A tyrosine on a strand of Immunity protein 53, from Chitinophaga, offers a binder an aromatic ring to lie against, in a site otherwise rich in aspartate and glutamate.

Target sequence: MDIAFDEQSLAVKYDEDIDDTLAWEDVIRISGYKVYAYPGELTFLAFETSDGEILEVSDEMSGWLELVGGLHNIFKLSSNWEEELADCEPGGEDITLFTK

Starting minibinder, 66 residues: NLKKIIYKLAYAFQYAGGGYRNITKDKKIKKEVEKHEPELEEFRKTFKPGDIKENVKKLEKILKKQ

A model of the two together, with the target as the first chain:
């Protein structure tokens, strides 16, 4: 599973012919959360669009670090959003990182 | 789009095992999980991590059954 993005869009490729895409301009909410995943945990970002679609990505996916490092160029996020996400408890409530 | 749901579930099992129910906020996926919960729980007990293509085939059979 691979993350790709540019200034206009986010894409997740699940397999050769199976992908999911969204336009950044359609995003109305970004949330973050963690789940238990032996032997540790997974961190997720969820991008919700105005038509109710949700695209979820996790830190096991190729391209995660690039996406996390580049989000500030696309959205105005709080200066400590990465720390807030890192402090989430696995299985706990999600946090809201952006709303339009 | 059942095929995206199948792939998302296959990766959820791969990475979260018993936590697959909580790995997504997508309501469409949650509905499919609820509809097929007994079969998905049985799959969880027997699945083999690392074989995504095979797990996708098994999940496809489960989710295509009513």
């Amino acid at each position: 599973m691979d993350i790709a993005f540019d200034e206009q869009s986010l894409a997740v490729k699940y397999d050769e012919d199976i992908d999911d895409t969204l336009a950044w301009e359609d995003v109305i909410r970004i949330s973050g959360y963690k789940v238990y995943a032996y032997p540790g945990e997974l961190t997720f970002l969820a991008f919700e669009t105005s038509d109710g679609e949700i695209l979820e990505v996790s830190d096991e996916m190729s391209g995660w670090l690039e996406l996390v490092g580049g989000l500030h160029n696309i959205f105005k996020l709080s200066s400590n959003w990465e720390e807030e996400l890192a402090d989430c408890e696995p299985g706990g409530e999600d946090i809201t990182l952006f709303t339009k | 789009n059942l095929k995206k749901i199948i792939y998302k579930l296959a990766y959820a099992f791969q990475y979260a095992g018993g936590g697959y129910r909580n790995i997504t906020k997508d309501k469409k996926i949650k509905k499919e999980v609820e509809k097929h919960e007994p079969e998905l729980e049985e799959f969880r007990k027997t699945f083999k991590p690392g074989d995504i293509k095979e797990n996708v085939k098994k999940l496809e059979k489960i989710l295509k059954k009513q």

That target residue, Tyr33, meets the loop after the binder's first helix, while the helix itself rests on target Tyr14, Asp15, Ile18 and Asp20. Every structure and binding outcome here is computed, not measured.

## Variant 1: T24F

Thr24, in the binder's loop, hydrogen-bonds to target Glu56. With phenylalanine there, predicted affinity rises, and this becomes the running best. Phe24 only grazes Glu56, but binder Lys8 gains a salt bridge to it and binder Tyr11 engages target Tyr14, so the benefit may be indirect.

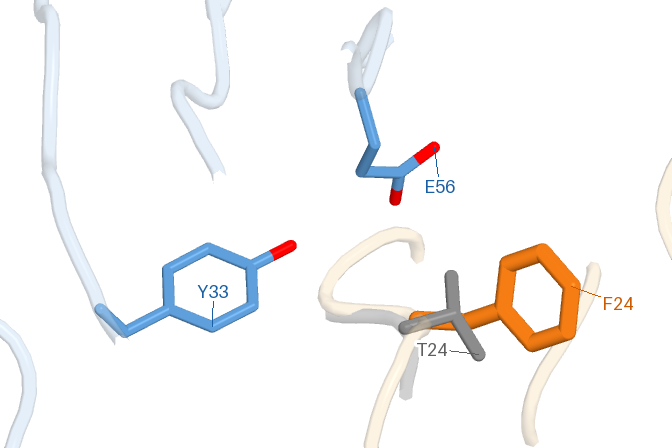
T24F beside target Tyr33 and Glu56, with the old side chain gray, the new one orange and target residues blue. These views use one predicted model apiece and draw its polar contacts as dashes; some don't hold up in repeat predictions, and the text doesn't count them.

## Variant 2: N22H+F24A

Loop residue Asn22 brushes target Tyr33 and Val35, and Phe24 grazes target Glu56. Computed binding goes up, and both edits are kept. The pose shifts: His22 lies against target Tyr33 and Asp94, while Ala24 has no lasting partner. Histidine plausibly suits this aromatic and acidic spot, though neither edit is tested alone.

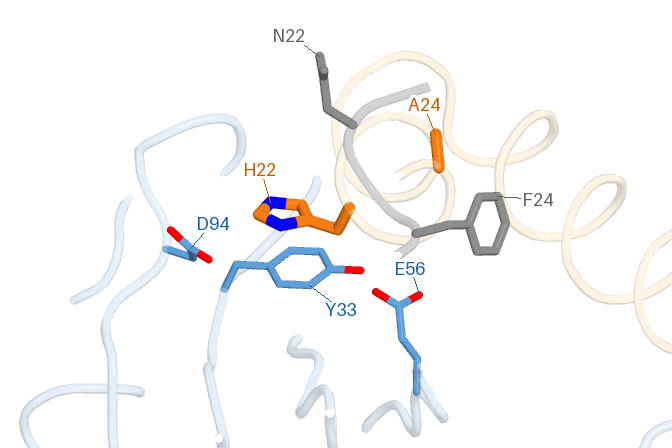
N22H+F24A near target Tyr33, Glu56 and Asp94, with the old binder laid onto the new pose.

## Variant 3: K25H+D26E+K28F

In the loop, Lys25 skims the target, while Asp26 contacts target Glu53 and Ile54, hydrogen-bonding to the latter's backbone. Lys28, in helix 2, forms a salt bridge with Glu53. The variant is far less likely to bind, by the model, and is dropped. No reliable pose emerges; one possibility is that glutamate is too long to keep Asp26's bond.

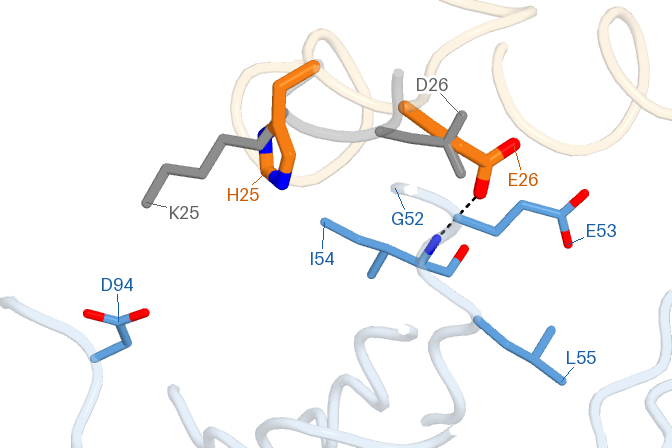
D26E and K25H with target Gly52, Glu53, Ile54 and Asp94.

## Variant 4: K4N+Y11I+D26K

On helix 1, Lys4 pairs with target Asp20 and Tyr11 rests on target Met1; the loop's Asp26 holds the backbone of target Ile54. Predicted affinity falls steeply, leaving variant 2 the running best. The binder cannot be placed with confidence, perhaps because several separate footholds change at once.

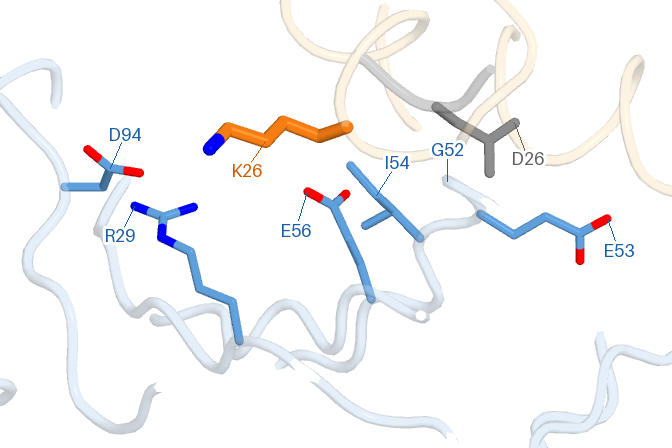
D26K laid onto the earlier pose, near target Gly52, Glu53 and Ile54.

## Variant 5: R21Y+H22L+I23Y

Along the loop, Arg21 bonds to the backbone of target Gly91 and Gly92, His22 touches target Tyr33 and Asp94, and Ile23 leans on target Ile54 and Glu56. The result is a large predicted loss, and the edits are discarded. The pose is uncertain, but trading arginine and histidine for more hydrophobic residues probably suits this acidic patch poorly.

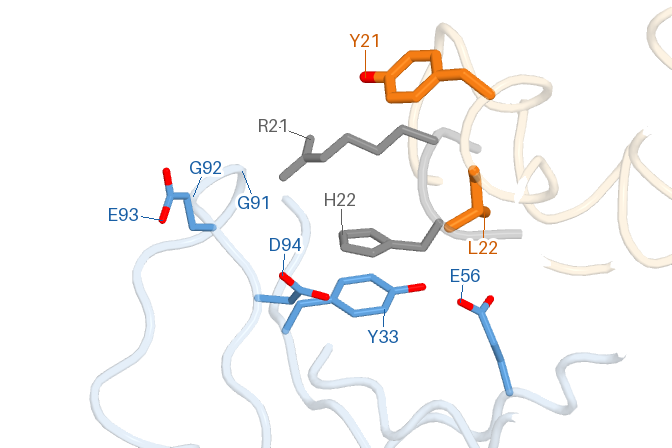
H22L and R21Y laid onto the earlier pose, by target Tyr33, Gly91, Gly92 and Asp94.

## Variant 6: K3Y+Y7A

Lys3 and Tyr7 of helix 1 both touch target Ile18, and Tyr7 also lies against target Tyr14 and hydrogen-bonds to target Asp15. Computed binding goes down sharply, so variant 2 stays. There is no dependable pose to inspect. Losing the Tyr7 ring is a likely cause, though K3Y may contribute.

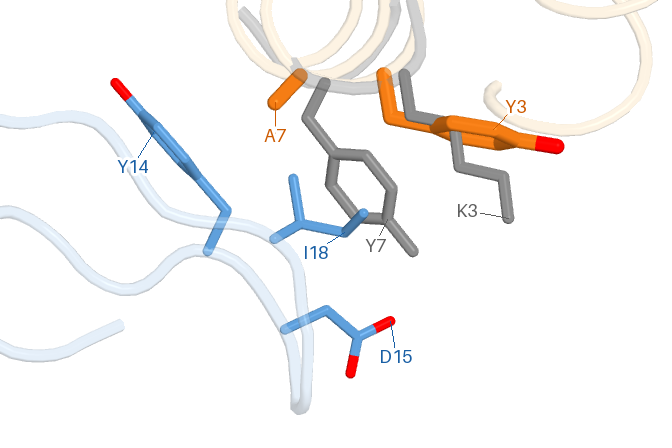
K3Y+Y7A laid onto the earlier pose, with target Tyr14, Asp15 and Ile18.

## Variant 7: H22R+K27R

Binder His22 sits on target Tyr33 and Asp94, and Lys27, in helix 2, shares a backbone hydrogen bond with target Gly52. Predicted affinity is essentially unchanged, and neither edit is kept. Arg22 retains Tyr33 and reaches the backbone of target Gly92, while Arg27 adds bonds to target Asp51 and Glu53. Binder Tyr15 leaves target Val35 and Ala37, which may offset these additions.

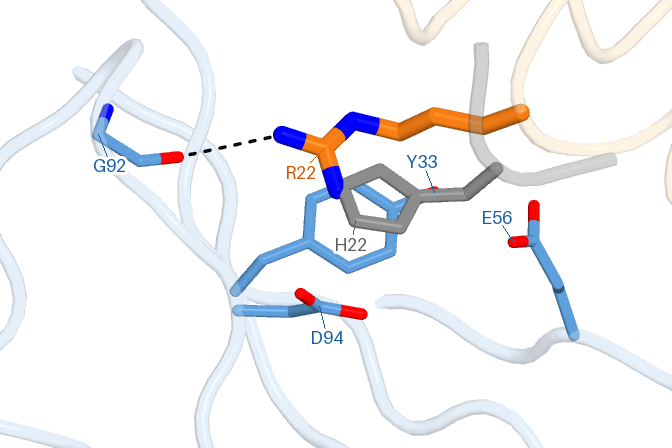
H22R among target Tyr33, Glu56, Gly92 and Asp94.

## Variant 8: G18K

Gly18, in the loop, hardly reaches target Val35. Lysine is superior by the score and joins the running best. It makes only glancing contact itself, but binder Tyr20 now settles on target Phe44 and Glu56 and bonds through its backbone to target Tyr33, although binder Tyr15 and His22 lose some packing. Replacing a flexible glycine may favor a loop shape that seats Tyr20.

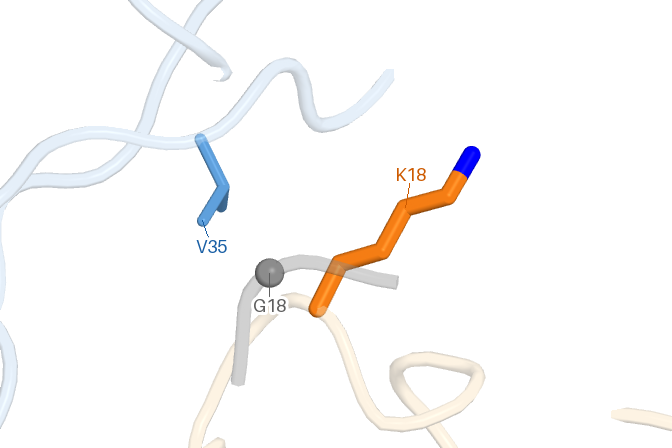
G18K beside target Val35.

## Variant 9: A24S+K28F+E37K

Ala24 in the loop and Glu37 in helix 2 have no lasting target contact, while Lys28 pairs with target Glu53. This variant is more likely to bind, by the model, and all three edits carry forward. Phe28 rests against Glu53 in place of the salt bridge; Ser24 and Lys37 find no partner. The contacts do not explain the gain or single out an edit.

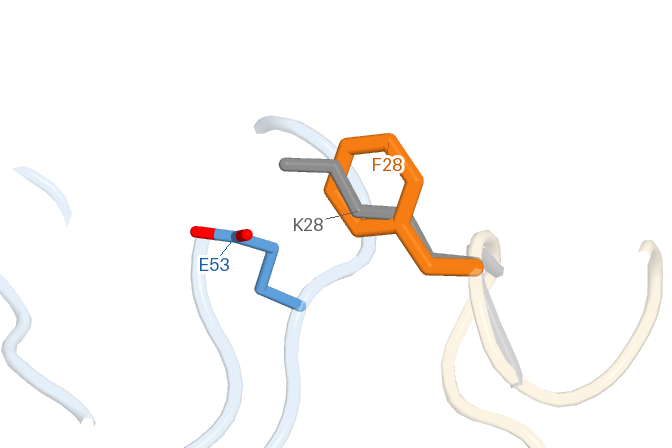
K28F beside target Glu53.

## Variant 10: K18G+R21E+F28K

Binder Lys18 grazes target Tyr33 and Val35, and binder Phe28 touches target Glu53. The loop's Arg21 hydrogen-bonds to target Tyr33, Glu56 and Gly92 and forms a salt bridge with target Asp94. Predicted affinity falls far below that of variant 9, which stays. In a shifted pose, Lys28 regains its salt bridge, but Gly18 and Glu21 hold nothing and binder Tyr20 loses target Tyr33 and Phe44. Repulsion between Glu21 and Asp94 is plausible, possibly compounded by the returning glycine.

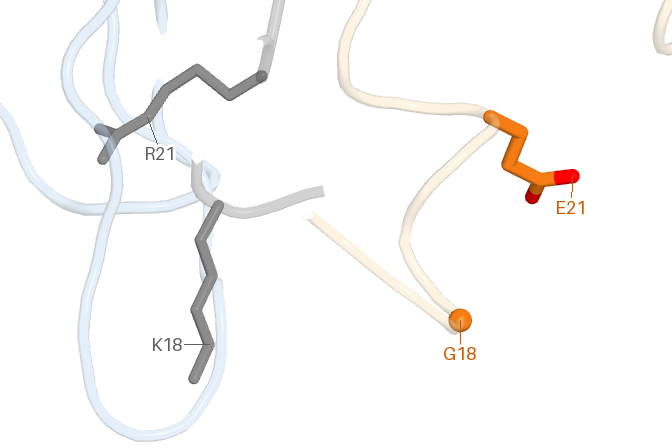
R21E and K18G, with the old binder laid onto the new pose and no target residue close enough to draw.

## Variant 11: K8R+R21L

Lys8 of helix 1 touches target Tyr14, pairs with target Asp20 and bonds to the backbone of target Ile54. Binder Arg21 spans target Tyr33, Glu56, Gly92 and Asp94. The variant is far inferior by the score and is set aside, with no trustworthy pose. Leucine cannot replace arginine's salt bridge, which may matter, but the bulkier Arg8 could also interfere.

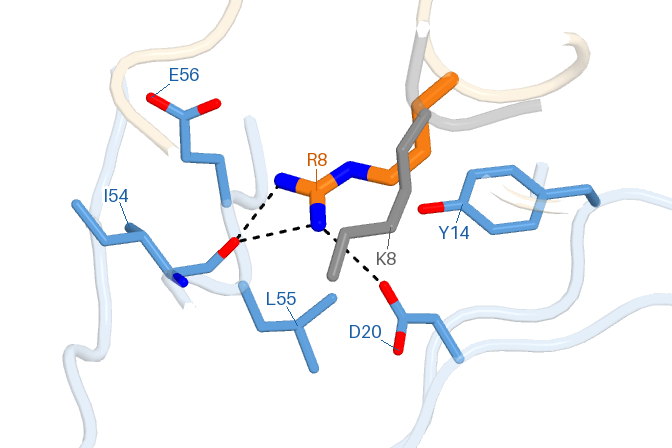
K8R among target Tyr14, Asp20, Ile54 and Glu56.

## Variant 12: K18N+Y20F+K27E

In the loop, Lys18 skims target Tyr33 and Val35, and Tyr20 covers target Phe44 and Glu56. Binder Lys27 holds target Asp51 and Gly52. Computed binding goes down, and the edits are dropped. Asn18 packs against Val35 and Phe20 adds target Met1 and Met61, but Glu27 loses Asp51. A negative charge beside that aspartate may outweigh the extra packing.

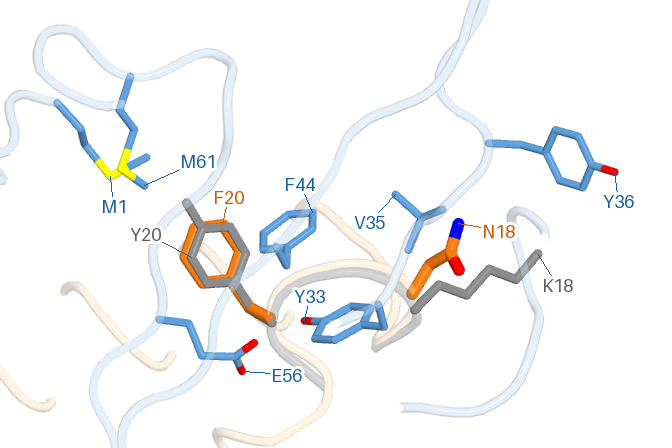
Y20F and K18N with target Met1, Tyr33, Val35, Phe44 and Met61.

## Variant 13: Y20V

Binder Tyr20 lies on target Phe44 and Glu56, its backbone bonded to target Tyr33. This single edit brings a large predicted loss, so tyrosine stays. Val20 loses Phe44 and scarcely reaches the other two, and binder Tyr15 loses its hydrogen bond to target Glu60. Valine is probably too short to fill the ring's place.

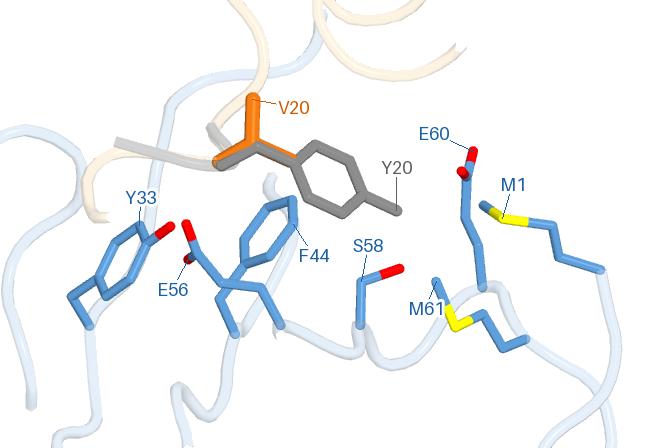
Y20V near target Tyr33, Phe44, Glu56 and Glu60.

## Variant 14: Y7P

Tyr7 of helix 1 nestles among target Tyr14, Asp15 and Ile18. With proline, the design is less likely to bind, by the model, and is not kept. Pro7 still touches Tyr14 and Ile18 but loses Asp15, and binder Lys8 comes off Tyr14. The missing hydroxyl and proline's tendency to disturb helices could both contribute.

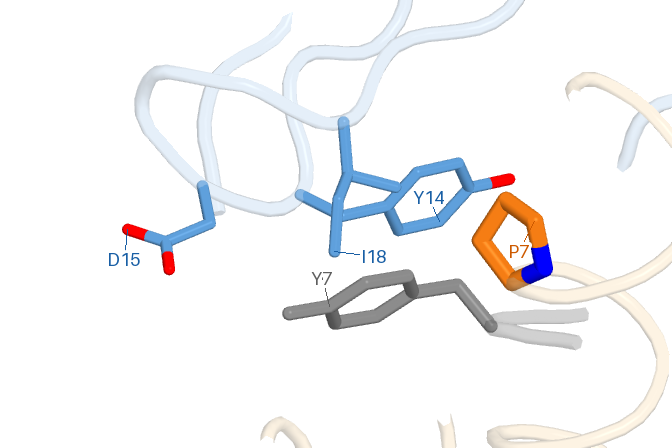
Y7P with target Tyr14, Asp15 and Ile18.

## Variant 15: Y20E+D26H+F28D

Binder Tyr20 rests on target Phe44 and Glu56, while binder Asp26 and Phe28 meet the target strand carrying Glu53 and Ile54. Predicted affinity falls sharply, and variant 9 remains the running best. No convincing pose is found. The new carboxylates would face Glu56 and Glu53, suggesting repulsion, and Asp26's hydrogen bond may be lost too.

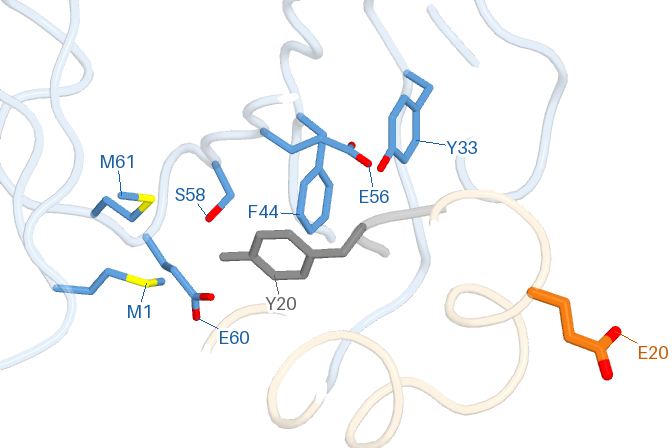
Y20E laid onto the earlier pose, near target Tyr33, Phe44, Glu56 and Glu60.

## Variant 16: Y15F

Tyr15 of helix 1 touches target Leu42 and hydrogen-bonds to target Glu60. Computed binding holds about level, and the edit is not adopted. Phe15 gives up the bond but lies against target Leu42 and Phe44, so the hydroxyl appears dispensable, perhaps because packing compensates.

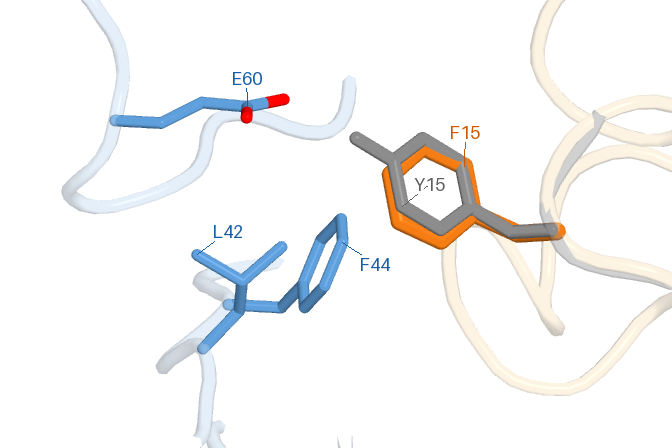
Y15F with target Leu42, Phe44 and Glu60.

## What the predictions favor

The overall best is variant 9, which carries G18K+N22H+T24S+K28F+E37K and is far more likely to bind than the start, by the model.

Final sequence: NLKKIIYKLAYAFQYAGKGYRHISKDKFIKKEVEKHKPELEEFRKTFKPGDIKENVKKLEKILKKQ

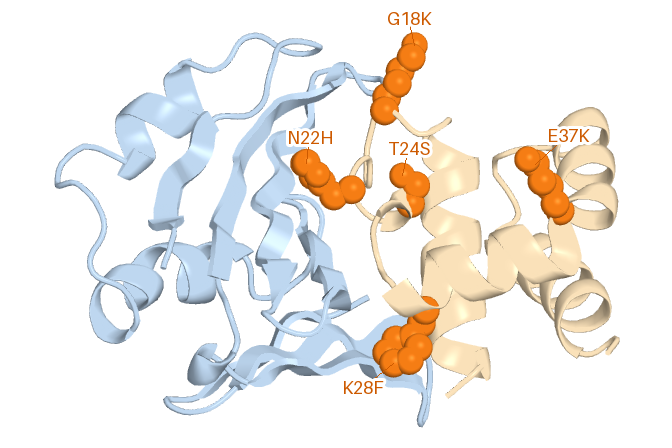
The final complex, with the target pale blue, the binder pale orange and side chains that differ from the start as orange spheres.

The predictions favor a binder that brings aromatic rings and positive charge to this acidic surface. In the loop, that means a large ring at position 20 against target Phe44, arginine at 21 and histidine at 22 by target Tyr33 and Asp94, and lysine rather than glycine at 18. Arginine also appears tolerable at 22. Binder Asp26, bonded to the backbone of target Ile54, is the acidic exception, though it is only ever edited alongside other residues.

On helix 1, the model favors Tyr7 against target Tyr14, Asp15 and Ile18, with Lys4 and Lys8 paired to target Asp20, Tyr11 on target Met1, and either tyrosine or phenylalanine at 15. Helix 2 contributes Lys27 and Phe28 along target Asp51 to Glu53.

The clearest things to avoid are valine at binder position 20 and proline at 7, each a predicted loss on its own. Combined edits also argue, less directly, against removing Arg21 and against acidic side chains at binder positions 20, 21, 27 and 28.